Scientist: The target is a cyclin-dependent kinases regulatory subunit: MSHKQIYYSDKYDDDKYEYRHVMLPKDIAKRVPKTHLMSETEWRNLGVQQSQGWVHYMIHQPEPHILLFRRPLPNPK

The starting binder is a nanobody, numbered sequentially along its chain: QVQLQESGGGLVQAGGSLRLSCTYSGQTSSILELGWFRQAPGKERETVATIYRFSGVTQYADAVKGRFTISRDNAKDTVYLEMNSLKPEDTAVYYCASIRIGGSGDRLYNWGQGTQVTVSS

Where do they meet?

Colleague: On the target's strands and adjoining loops. The binder's CDR1 lies against Tyr12, His21 and His60, CDR2 against Met23, Pro62, Glu63 and Ile66, and CDR3 against Met58 and Leu68. All the structures and binding effects here are computed, not measured.

Scientist: What does F54L + I101P do?

Colleague: That design is expected to be a stronger binder and becomes the reference. In CDR2, Leu54 keeps phenylalanine's contact with target Met23 but loses Ile66. In CDR3, Pro101 gives up target Met58, retains Leu68 and gains a backbone hydrogen bond to Tyr12. Proline may stiffen the loop in a useful shape, though either substitution could be responsible.

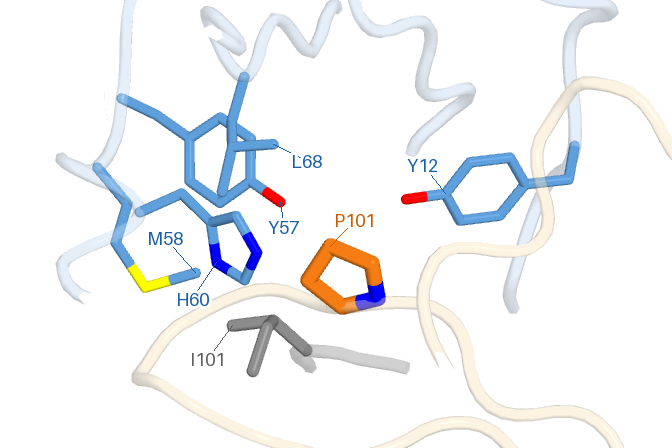
I101P near target Tyr12, Met58 and Leu68, with the old side chain gray, the new one orange and target residues blue. These views use one predicted model apiece and draw its polar contacts as dashes; the text follows the consensus of the predictions, so the two can differ.

Scientist: And S29K + Y52W?

Colleague: A weaker binder is expected. Ser29 in CDR1 hydrogen-bonds to both the side chain and backbone of target Asp10, whereas lysine, despite its complementary charge, bonds only through its own backbone. In CDR2, Trp52 trades target Pro62 for His60. The binder's Ser55 and Pro101 also lose backbone hydrogen bonds, suggesting that the bulkier pair disturbs the fit.

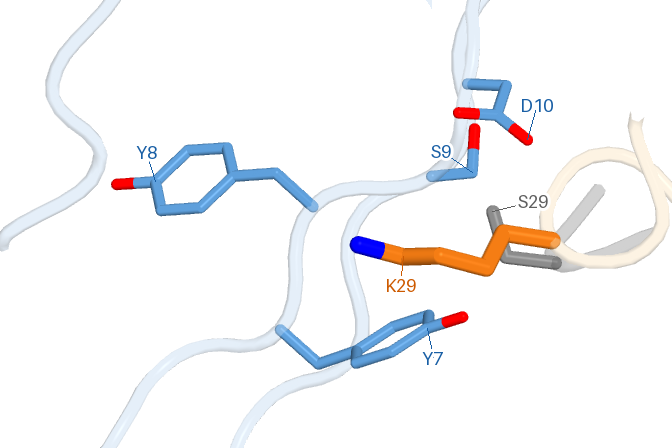
S29K beside target Tyr7 and Asp10.

Scientist: What about S55R in CDR2?

Colleague: It is expected to bind more weakly. Ser55 holds target Glu63 through side-chain and backbone hydrogen bonds. Arginine might seem a natural partner for glutamate, but it bonds to target His65 instead, apparently too long for serine's close fit.

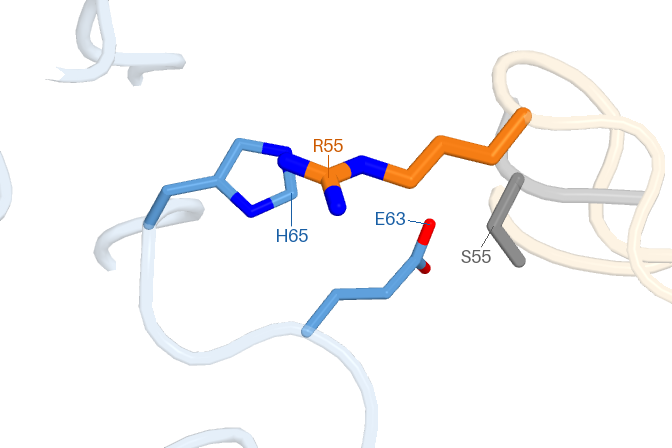
S55R with target Glu63 and His65.

Scientist: How does P101I + G102F fare in CDR3?

Colleague: This is expected to be a weaker binder, and it has no reliable modelled placement. It removes the proline whose backbone bonds to target Tyr12 and puts a large ring where glycine only grazes target Tyr19, Tyr57 and Met58. Either could unsettle the loop.

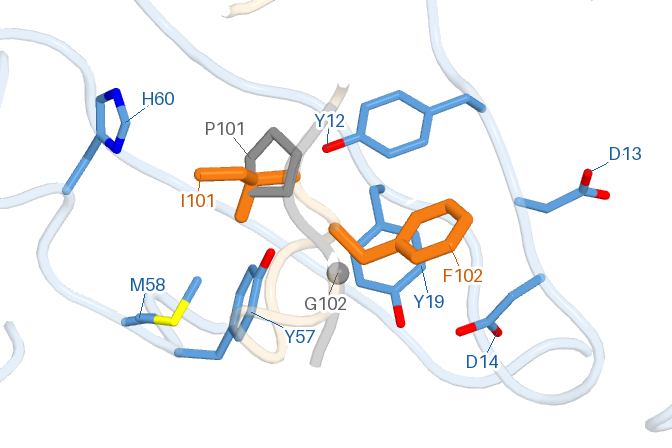
P101I + G102F laid onto the reference pose, near target Tyr12, Tyr19 and Tyr57.

Scientist: And G103S, one position along?

Colleague: We can expect a much stronger binder, so this becomes the reference. Glycine offers only a backbone hydrogen bond to target Tyr19. Serine keeps it and adds side-chain bonds to target Tyr19 and Arg70. A small hydroxyl seems well matched to these polar groups.

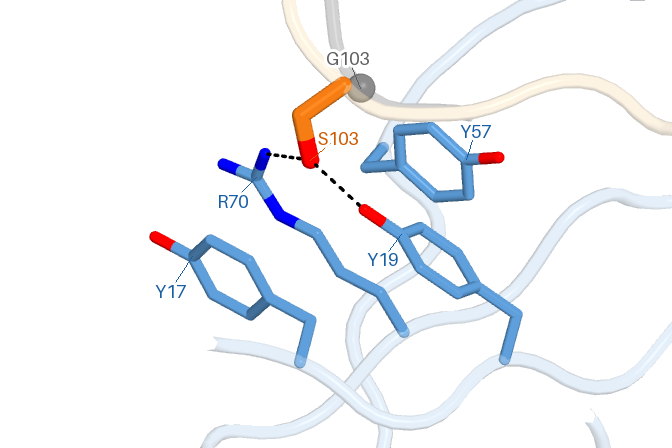
G103S with target Tyr19 and Arg70.

Scientist: What happens with T58A + G102L?

Colleague: The design is expected to be a far weaker binder, and its position on the target is uncertain. Thr58 in CDR2 has no consistent target contact and the binder's Gly102 has very little, so lost contacts don't explain it. A change in loop shape might.

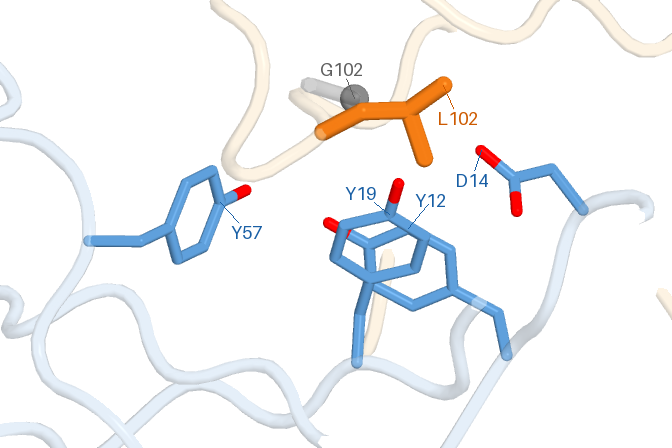
G102L laid onto the reference pose, near target Tyr12 and Tyr19.

Scientist: How about L32H + S55A?

Colleague: Much weaker binding is expected, without a dependable pose. Leu32 in CDR1 nestles against target His21, His60 and Ile66, where a polar ring may fit poorly. Alanine at binder position 55 also removes the hydroxyl that bonds to target Glu63. Both could contribute.

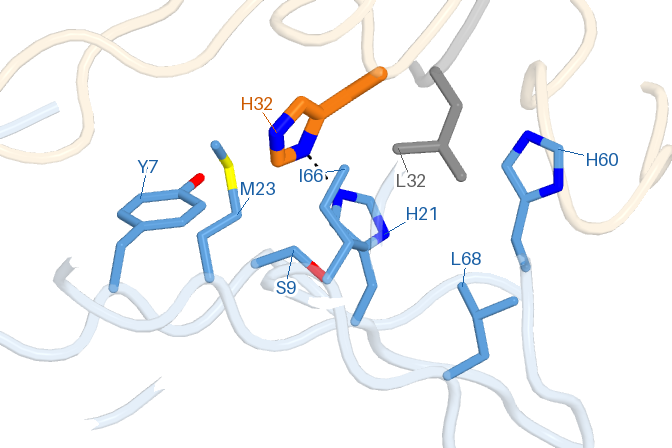
L32H among target His21, His60 and Ile66.

Scientist: What does S29Y + S30Y give in CDR1?

Colleague: An expected binder far weaker than the reference, with no convincing placement. Ser29 bonds to target Asp10, while Ser30 rests on target Tyr12 and bonds through its backbone to His21. This stretch probably lies too close to the target for a pair of large rings.

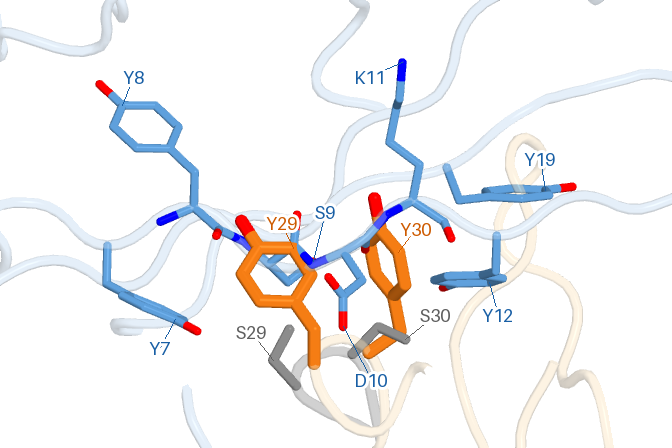
S29Y + S30Y laid onto the reference pose, near target Ser9, Asp10 and Tyr12.

Scientist: And G102L on its own?

Colleague: It is expected to be a much weaker binder. Leucine finds no lasting contact where glycine brushed the target. The binder's Leu54 gains target Ile66, but its Leu108 loses Tyr12, which suggests that CDR3 shifts in this setting.

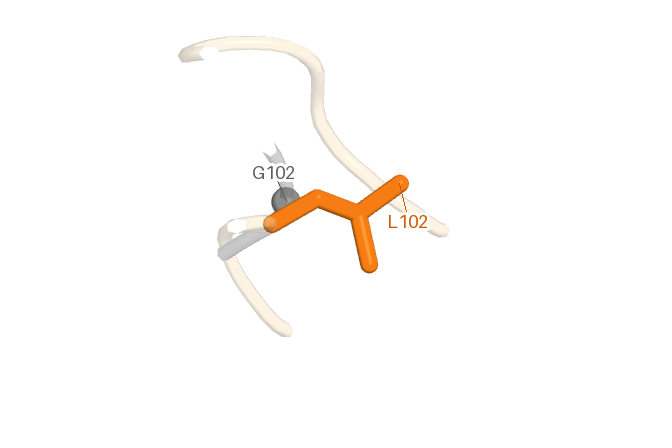
G102L with the old binder laid onto the new pose and no target residue close enough to draw.

Scientist: What about T28S + S30R in CDR1?

Colleague: Here the expectation is a far weaker binder, with no trustworthy pose. Thr28 bonds through its backbone to target Asp10, which serine could also do in principle. Crowding by Arg30 near target Tyr12 and His21 is plausible, but the substitutions aren't separated.

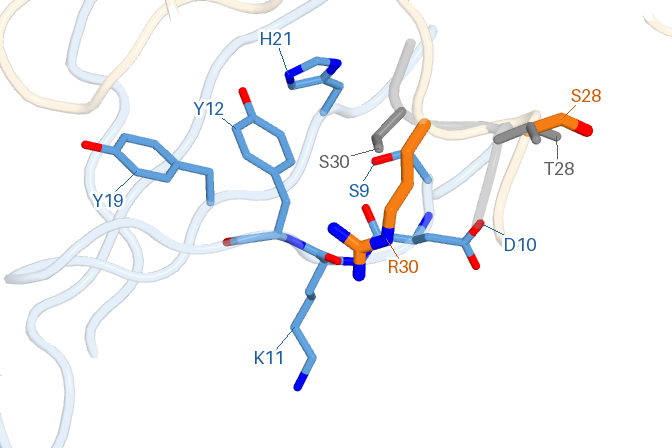
T28S + S30R laid onto the reference pose, near target Asp10, Tyr12 and His21.

Scientist: How does S30V + G102L compare?

Colleague: It is expected to bind far more weakly. Val30 touches target Asp10 and Tyr12 but lacks serine's backbone bond to His21, and the binder's Ser29 loses its own backbone bond to Asp10. Leu102 now reaches target Tyr19. Since G102L alone also fares badly, valine's share is unclear.

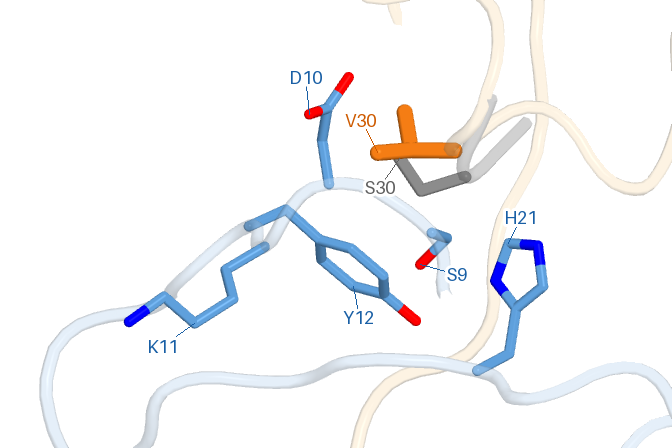
S30V near target Asp10, Tyr12 and His21.

Scientist: And G102L + D106N, both in CDR3?

Colleague: This pair is expected to make a stronger binder and becomes the reference. Leu102 now lies against the rings of target Tyr12 and Tyr19, a good nonpolar match that glycine cannot offer. Binder position 106 has no stable target contact as either residue, yet D106N is all that distinguishes this design from G102L alone. Removing its charge may let the loop settle differently, though the contacts don't show how.

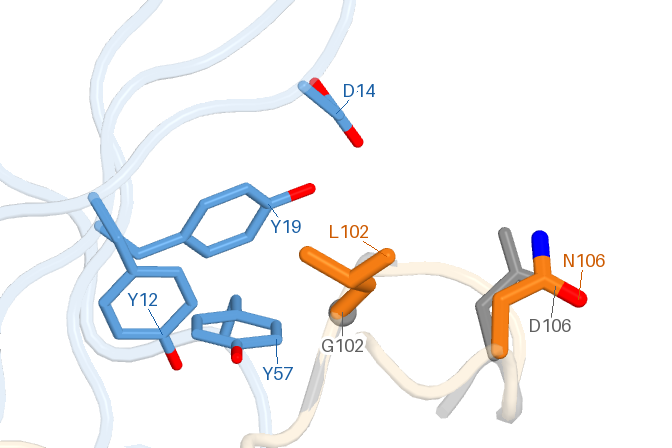
G102L + D106N, with target Tyr12 and Tyr19.

Scientist: What does S29N + L102V do?

Colleague: The result is expected to be a weaker binder. Asn29 keeps the bond to target Asp10's backbone but loses the one to its side chain, along with the Tyr7 contact. The shorter Val102 reaches target Tyr19 but not Tyr12. A new bond from the binder's Gln27 to target Lys11's backbone apparently doesn't compensate.

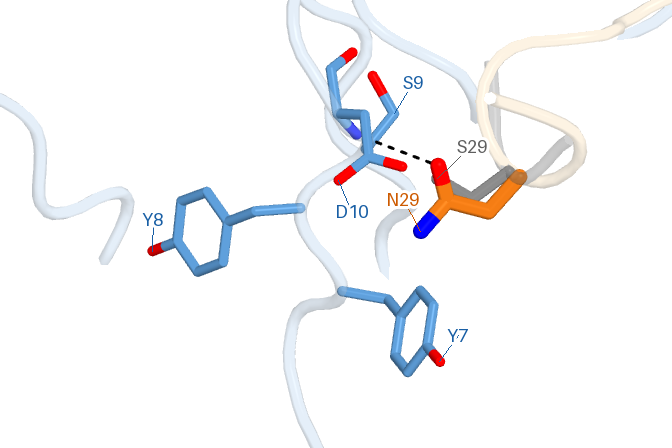
S29N beside target Tyr7, Ser9 and Asp10.

Scientist: What about L32R + S103G?

Colleague: A much weaker binder is expected, and no pose is well supported. Arginine puts a long, charged chain where Leu32 meets target His21, His60 and Ile66. Glycine at binder position 103 removes the hydroxyl that bonds to target Tyr19 and Arg70.

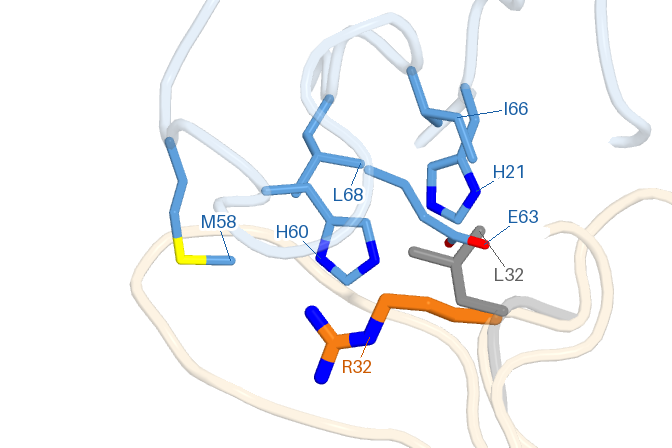
L32R laid onto the reference pose, among target His21, His60 and Ile66.

Scientist: And L102N?

Colleague: That is expected to be a far weaker binder. Asparagine keeps target Tyr19 but loses Tyr12, and the binder's neighbouring Pro101 loses target His21 and Leu68, although Ser103 gains some packing. An amide is close to leucine in size, so nonpolar character probably matters here.

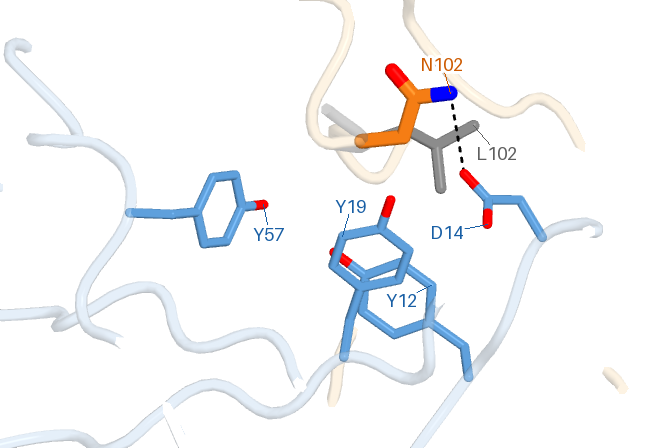
L102N near target Tyr12 and Tyr19.

Scientist: How does S29D + R100K fare?

Colleague: It is expected to bind more weakly. Asp29 gains a hydrogen bond to target Tyr7 but loses serine's bonds to Asp10, and the two negative charges sit close together. In CDR3, Lys100 rests on target Tyr12 just as arginine does. Repulsion is the likelier explanation, although it isn't isolated.

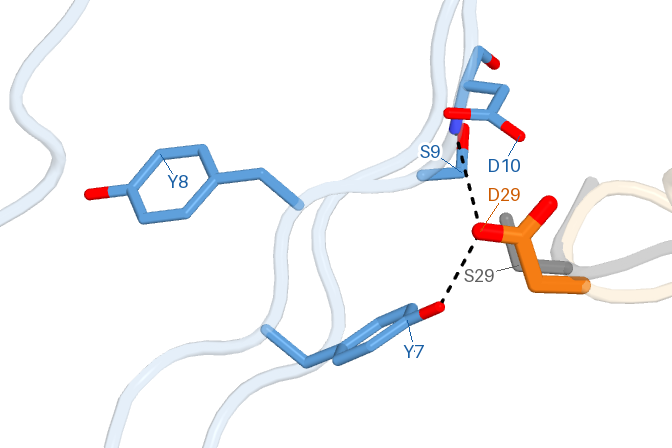
S29D beside target Tyr7 and Asp10.

Scientist: And L32R by itself?

Colleague: A far weaker binder is expected, with no credible placement. So this substitution is damaging even with the binder's Ser103 present. The patch formed by target His21, His60 and Ile66 seems to suit a compact nonpolar side chain much better than a charged one.

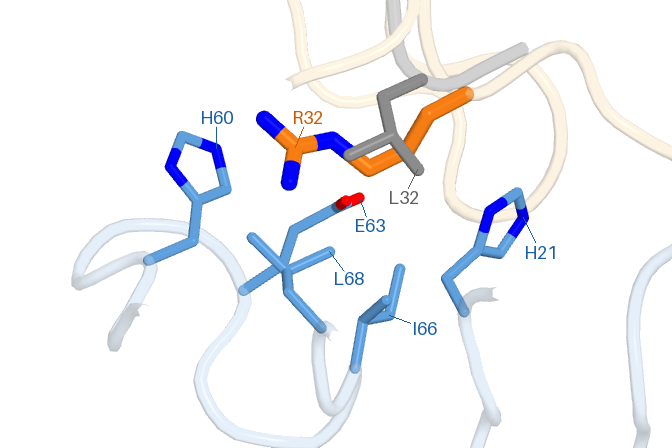
L32R with target His21, His60 and Ile66.

Scientist: What about S30A + S103T?

Colleague: The design is expected to be a weaker binder. Ala30 preserves serine's contacts with target Tyr12 and His21. Thr103 keeps the backbone bond to target Tyr19 and the bond to Arg70, and touches Tyr17, but loses the side-chain bond to Tyr19. Its extra methyl may misalign the hydroxyl, though alanine could also contribute.

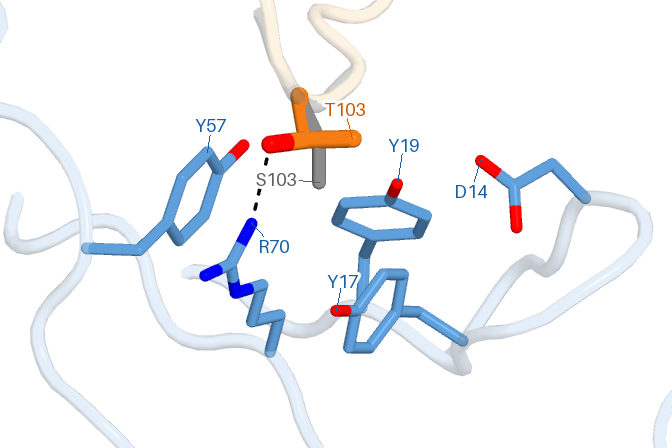
S103T with target Tyr17, Tyr19 and Arg70.

Scientist: Which design comes out best overall?

Colleague: The one carrying F54L + I101P + G102L + G103S + D106N. It is expected to be a much stronger binder than the start, and its interface is predicted with confidence.

Its sequence is: QVQLQESGGGLVQAGGSLRLSCTYSGQTSSILELGWFRQAPGKERETVATIYRLSGVTQYADAVKGRFTISRDNAKDTVYLEMNSLKPEDTAVYYCASIRPLSSGNRLYNWGQGTQVTVSS

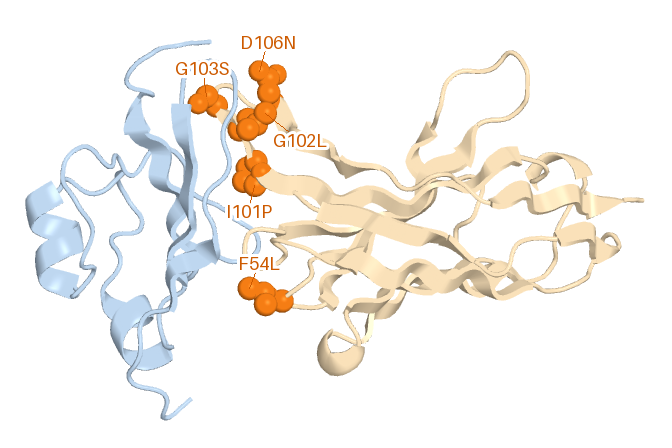
The whole final complex, with the target pale blue, the binder pale orange and side chains that differ from the start as orange spheres.

Scientist: So what does this target want from a binder?

Colleague: The predictions favor small hydroxyl side chains at its polar spots: Ser29 for target Asp10, Ser55 for Glu63, and Ser103 for Tyr19 and Arg70. They favor nonpolar packing in between, with Leu32 against target His21, His60 and Ile66, Pro101 against His21 and Leu68, and Leu102 against Tyr12 and Tyr19. That last leucine is favored only alongside the binder's Asn106. Tyr52 covers target His60, Pro62 and Glu63, Leu54 meets Ile66, and Ser30 sits close to Tyr12.

On the binder, the predictions argue against arginine at 32 or 55 and against swapping Leu102 for asparagine. Less certainly, because those substitutions come in pairs, they also disfavor bulk at 29 and 30, a negative charge at 29 and a shorter side chain at 102. A close fit that preserves the hydrogen bonds appears to matter more than adding an opposite charge.